# Shaping a minibinder against an XRE-family transcriptional regulator

The target, a Pseudomonadota transcriptional regulator with an XRE-family helix-turn-helix domain (possibly only part of the protein): MHITRSQPPHGMAISDDERAFFIALGGRIAQQRKAQAITQVELAEHLGVSQQAMNSFEKGRRRVPVSLLPVIAQTLQTTLDALVAQDAAPAPTATPKKRGPQKKIRQQIEQIEALPPAKQRAIAQVLDSMLAS

The starting minibinder, 79 residues long: SEDEAVDAAIDNLLDGMDEEELAALAQVTVLLIEAVENGELEDYFGADSPAGRRRYRRFYRRARRTLRKVRIRRLARRQ

The site has two parts. Toward the target's C-terminus, I105, I112, I123, V126, M130 and L131 offer a hydrophobic surface flanked by K104 and K119. Earlier in the target's chain lies a more polar stretch, from R33 to E42. All four binder helices meet the C-terminal part, and helices 2 and 4 also reach the polar stretch.

Every structure and binding change here comes from a model's prediction, not from measurement. Each step makes one or two swaps in the template, the best design so far. Residues belong to the binder unless marked as the target's.

## The edges of the interface

Step 1, D7A+Q27E, leaves predicted binding about the same. Position 7 in helix 1 has no stable target contact with either side chain. In helix 2, glutamate is nearly the shape of glutamine and preserves the hydrogen bond to target Q108. The starting design remains the template.

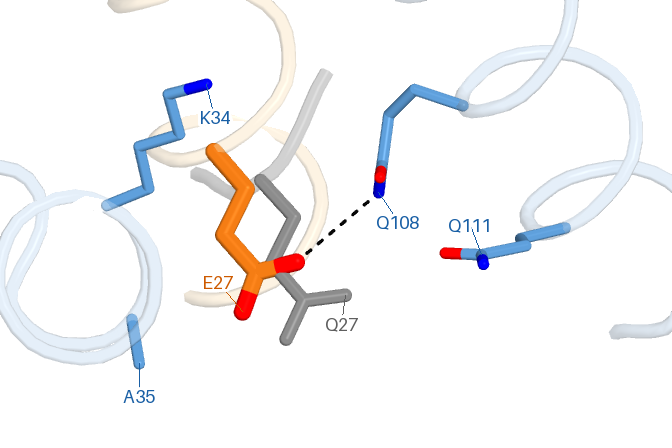
Q27E near target K34, A35, Q108 and Q111, with the old side chain gray, the new one orange and target residues blue. The close-ups each come from a single predicted structure, whose polar contacts are dashed; the description keeps to bonds found in a majority of the models.

Step 2 tries R68Y and comes out level in the prediction. Neither arginine nor tyrosine engages the target from this helix 4 position, which probably explains why trading a charge for a ring matters so little. The swap is not kept.

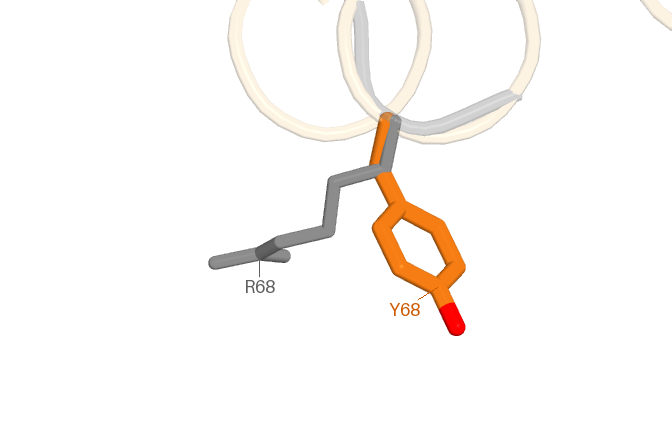
R68Y, with the old binder laid onto the new pose and no target residue near enough to draw.

With E2P, step 3 makes no real difference to predicted binding. E2, at the start of helix 1, only grazes target S133, so there seems little to lose when proline gives up that contact. The template stands.

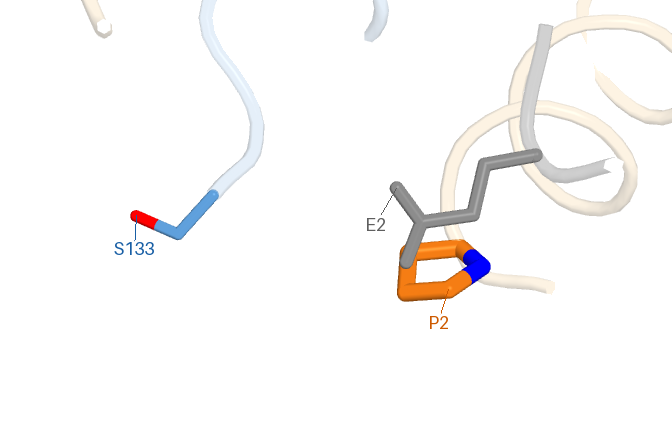
E2P beside target S133.

## Around the first loop and helix 3

Step 4, E21D, is predicted to weaken binding. E21, early in helix 2, lies against target K119. Aspartate keeps the charge but is one methylene shorter, so reach may matter here. That remains a guess, because the variant cannot be placed reliably on the target. E21 stays.

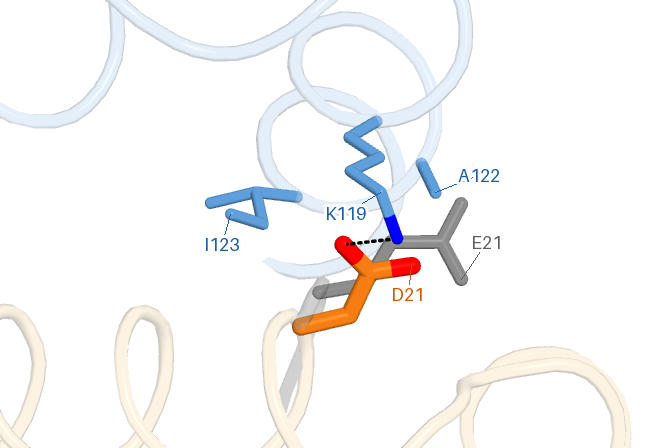
E21D with target K119, A122 and I123.

M17E+E40Y, step 5, comes out behind in the prediction. In the template, loop residue M17 rests on target A122, I123 and V126, while E40 in helix 3 touches and hydrogen-bonds to target Q102. The variant's placement is too uncertain to read new contacts from. A charge on that hydrophobic patch is a plausible cost, but the tyrosine could also contribute. Both swaps are dropped.

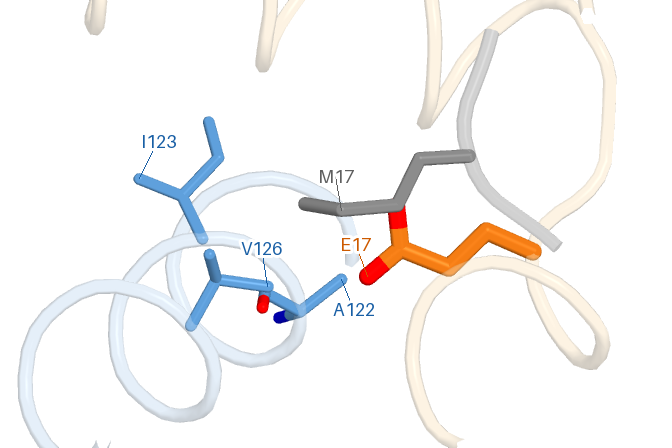
M17E with target A122, I123 and V126.

Step 6 combines E40R+L67V, and predicted binding holds steady. R40 exchanges target Q102 for a salt bridge with target D81, while the smaller V67 in helix 4 loses target A37. The binder shifts: L25 and V28 gain target L127, and V28 and L31 leave target Q108. Gains and losses may cancel, and the template is unchanged.

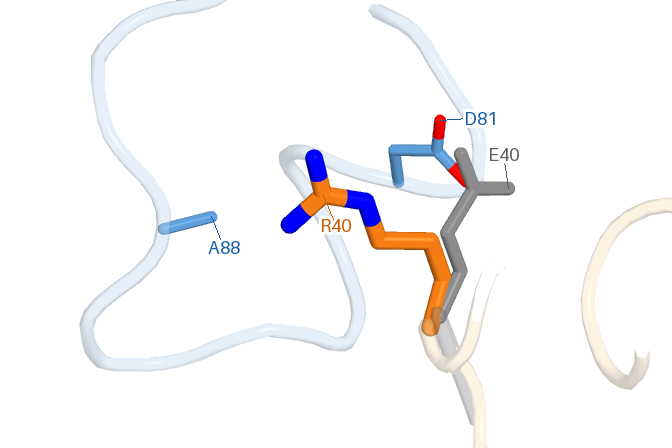
E40R with target D81 and A88, the old binder laid onto the new pose.

## The middle of helix 2 and its neighbours

Step 7, L31E, comes out ahead in the prediction. Leucine lies against target K104, I105 and Q108; glutamate keeps target Q108 and meets target K34 in the polar stretch. Nearby, E34 gains a salt bridge to target K34 and contact with target Q40, and V28 reaches target L127. An acid plausibly suits a position so close to the target's lysines. This variant becomes the template.

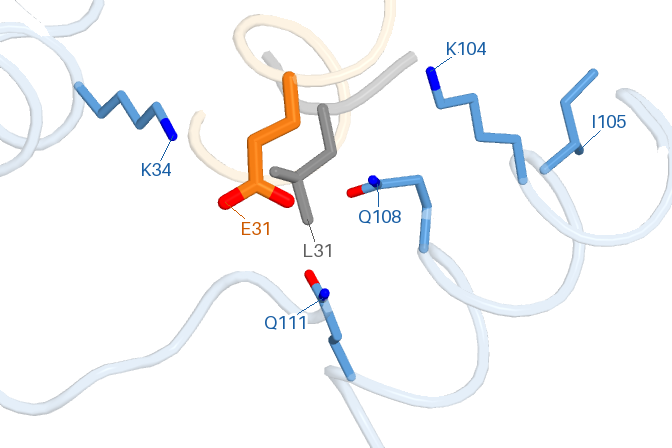
L31E among target K34, K104, I105, Q108 and Q111.

In step 8, M17I+V28I is predicted to weaken binding. M17 sits on target A122 and I123, whereas I17 only brushes the alanine. I28 retains valine's contact with target Q108 but loses target L127, and E34 loses its salt bridges to target K34 and K59. Both swaps remain hydrophobic, which suggests a problem of shape, though neither can be blamed alone. Neither is kept.

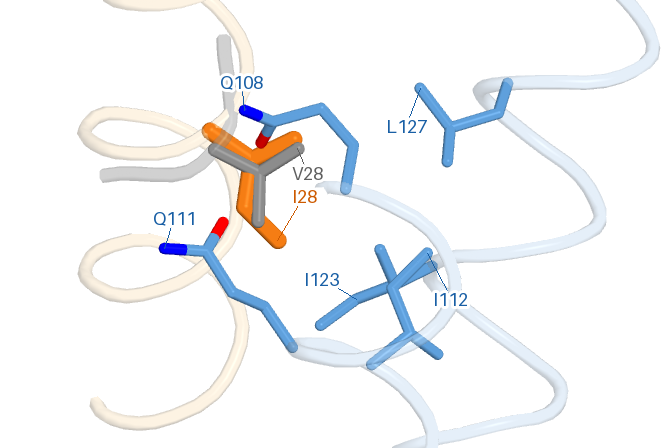
V28I with target Q108, Q111, I112, I123 and L127.

Step 9 makes Y44V+L67F and falls behind in the prediction. Y44 in helix 3 spans target P101, Q102 and I105, while valine reaches only the proline. Position 67 moves from target A37 to target T39, as does V30, and E37 loses a hydrogen bond to the backbone of target V41. The cost could lie in shrinking position 44 without adding a new interaction, or in rearranging the contacts around the phenylalanine. The template stays.

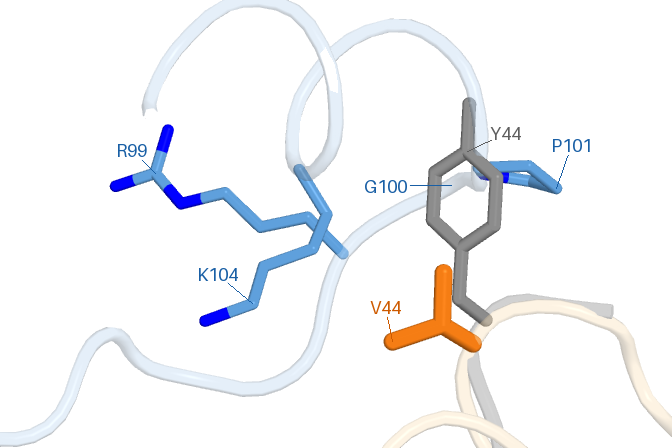
Y44V with target R99, G100, P101 and K104, the old binder laid onto the new pose.

## Along the target's C-terminal surface

Step 10, L13Q, ties with the template in the prediction. In helix 1, glutamine lies against target Q125 and V126 as leucine does, and adds a hydrogen bond to target S129. That bond may simply offset the loss of hydrophobic character. L13 is retained.

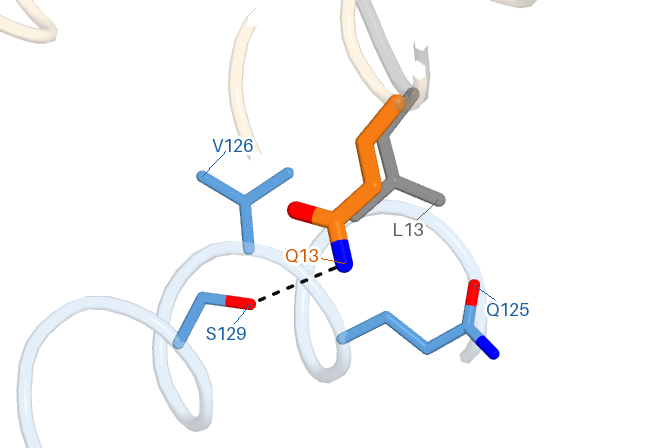
L13Q with target Q125, V126 and S129.

The prediction puts step 11, D18T+R62D, behind. Neutral T18 loses the loop's salt bridge to target K119. In helix 4, R62 donates hydrogen bonds to the backbone of target M130 and A132; aspartate still touches the methionine but bonds to target S133 instead. R58 also loses its backbone bond to target A132. Either swap could account for the decline, and both are discarded.

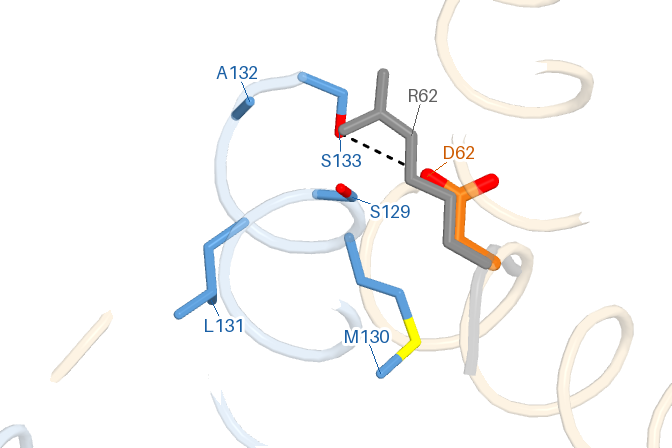
R62D beside target residues S129 through S133.

Step 12, L32K+F45V, is predicted to weaken binding sharply. L32 in helix 2 rests on target I105 and Q108, and F45 in helix 3 on target L131. Neither replacement holds a stable contact, and the binder shifts position. Adding a charge while removing a large ring probably disrupts the hydrophobic packing, though their shares cannot be separated. The template keeps L32 and F45.

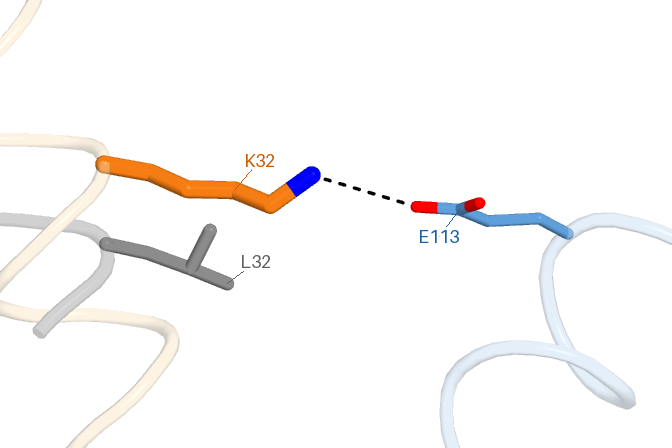
L32K with target E113, the old binder laid onto the new pose.

F59W, step 13, comes out behind in the prediction. Both rings contact target M130 and L131 from helix 4, so their own contacts do not explain the result. Elsewhere, Y44 loses target I105 and R58 loses its backbone bond to target A132, suggesting that the larger ring disturbs its surroundings. F59 stays.

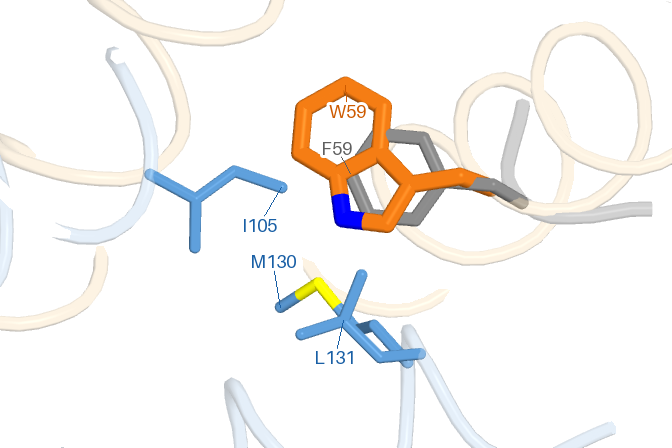
F59W with target I105, M130 and L131.

## Helices 2 and 3 and the target's basic residues

Step 14, E37D+Y44E, is predicted to strengthen binding. In helix 2, E37 contacts target V41 and Q51 and bonds to the valine's backbone; the shorter D37 only skims them. E44 gives up target Q102 and I105, keeps target P101 and forms a salt bridge with target K104. V30 gains target I38 and T39, while E34 loses its bridges to target K34 and K59.

Unlike valine in step 9, glutamate at 44 replaces the ring's lost contacts with a charge pair. That is a plausible source of the gain, but neither swap is tested alone. Both enter the template, joining L31E.

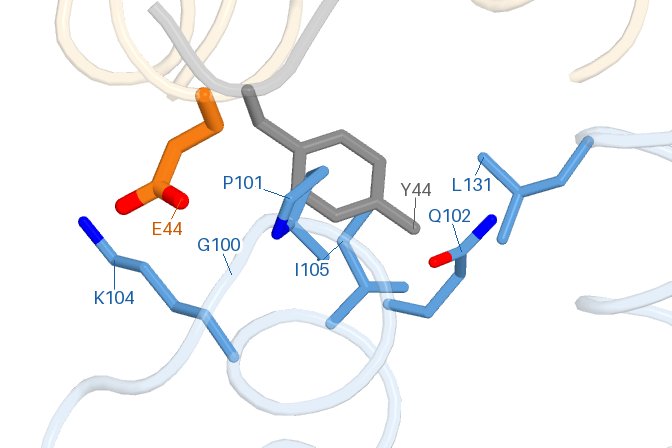
Y44E with target G100, P101, Q102, K104, I105 and L131.

Step 15, T29V+E34D, comes out far ahead in the prediction. Both positions lie in helix 2. Threonine and valine at 29 each make only glancing contact with target M130. E34 pairs with target R33 and touches target Q40, but sits near the like charge of target E58. D34 keeps both favorable contacts, avoids that close approach and adds a hydrogen bond to the backbone of target Q40. D37 also settles against target V41.

The contacts point to a better fit for the shorter acid, although the more hydrophobic V29 may contribute too. The pair is carried into the template.

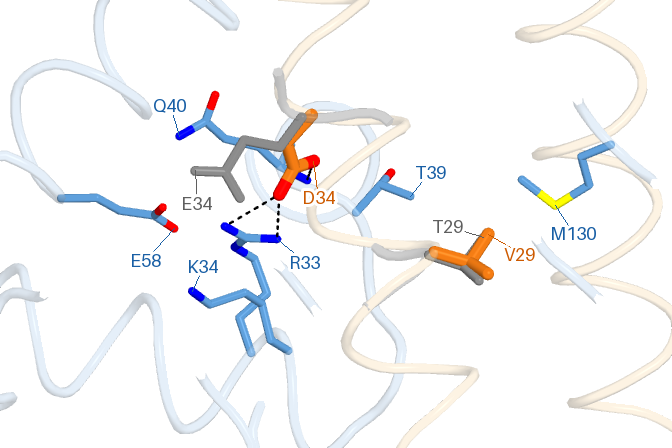
T29V+E34D with target R33, K34, T39, Q40, E58 and M130.

## The rim beside the target's tail

Step 16, V6L+R58W, leaves predicted binding essentially unchanged. In helix 1, V6 grazes target S129 and A132, and leucine rests more fully on the alanine. In helix 4, tryptophan loses the faint contacts R58 makes with target L131 through S133. These look like small changes at the margin, and neither is kept.

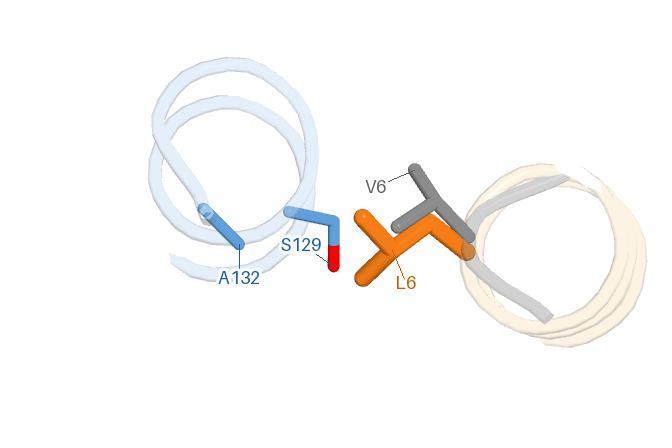
V6L with target S129 and A132.

Step 17 repeats L13Q on the current template and comes out even in the prediction. Where leucine leans on target Q125 and V126, glutamine keeps the valine contact and hydrogen-bonds to target S129 and the backbone of target Q125. Extra hydrogen bonds need not help, perhaps because these groups bond just as well to water. The template is unchanged.

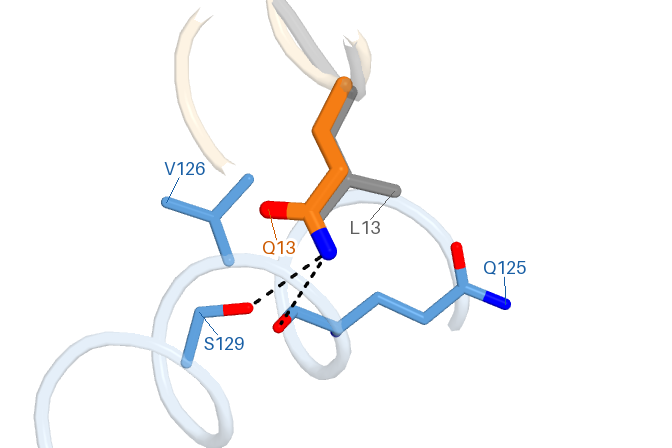
L13Q beside target Q125, V126 and S129.

## The interface as a whole

The best design is the template from step 15, carrying T29V+L31E+E34D+E37D+Y44E. It comes out far ahead of the start in the prediction, with a confidently modelled interface.

Its sequence: SEDEAVDAAIDNLLDGMDEEELAALAQVVVELIDAVDNGELEDEFGADSPAGRRRYRRFYRRARRTLRKVRIRRLARRQ

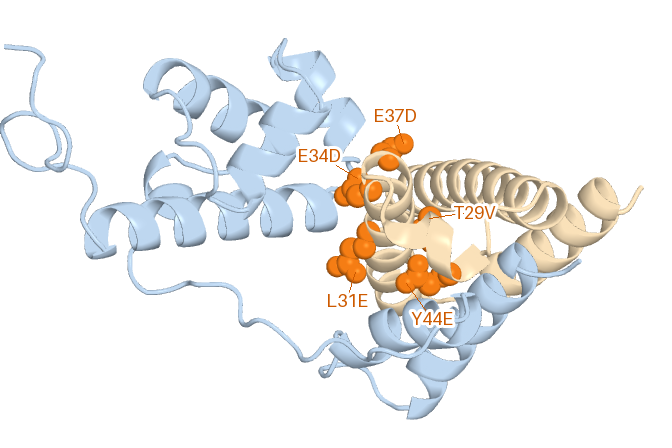
The final complex, with the target pale blue, the binder pale orange and side chains that differ from the start as orange spheres.

The predictions favor acids placed against the target's basic residues: E31 at target K34, D34 at target R33, E44 at target K104, and D18, E20 and E21 around target K119. Of the retained swaps, only L31E is tested alone. Length appears to matter along with charge, since glutamate is preferred at 21, while the best design uses aspartate at 34, clear of target E58.

They also favor keeping the hydrophobic contacts closely fitted: M17 on target A122 and I123, V28 on target I112 and L127, and L32, F45 and F59 around target I105, M130 and L131. Alongside these, V30 lies across target A37 through T39, and R62 supplies hydrogen bond donors to the backbone of the target's tail.

Swaps tried at 2, 6, 7, 13, 27, 58 and 68 offer no predicted gain. The predictions argue against enlarging F59 to tryptophan and, with the caution due to paired swaps, against charges at 17 or 32, isoleucines at 17 and 28, a small side chain at 45, and removing the acid at 18 or reversing the charge at 62.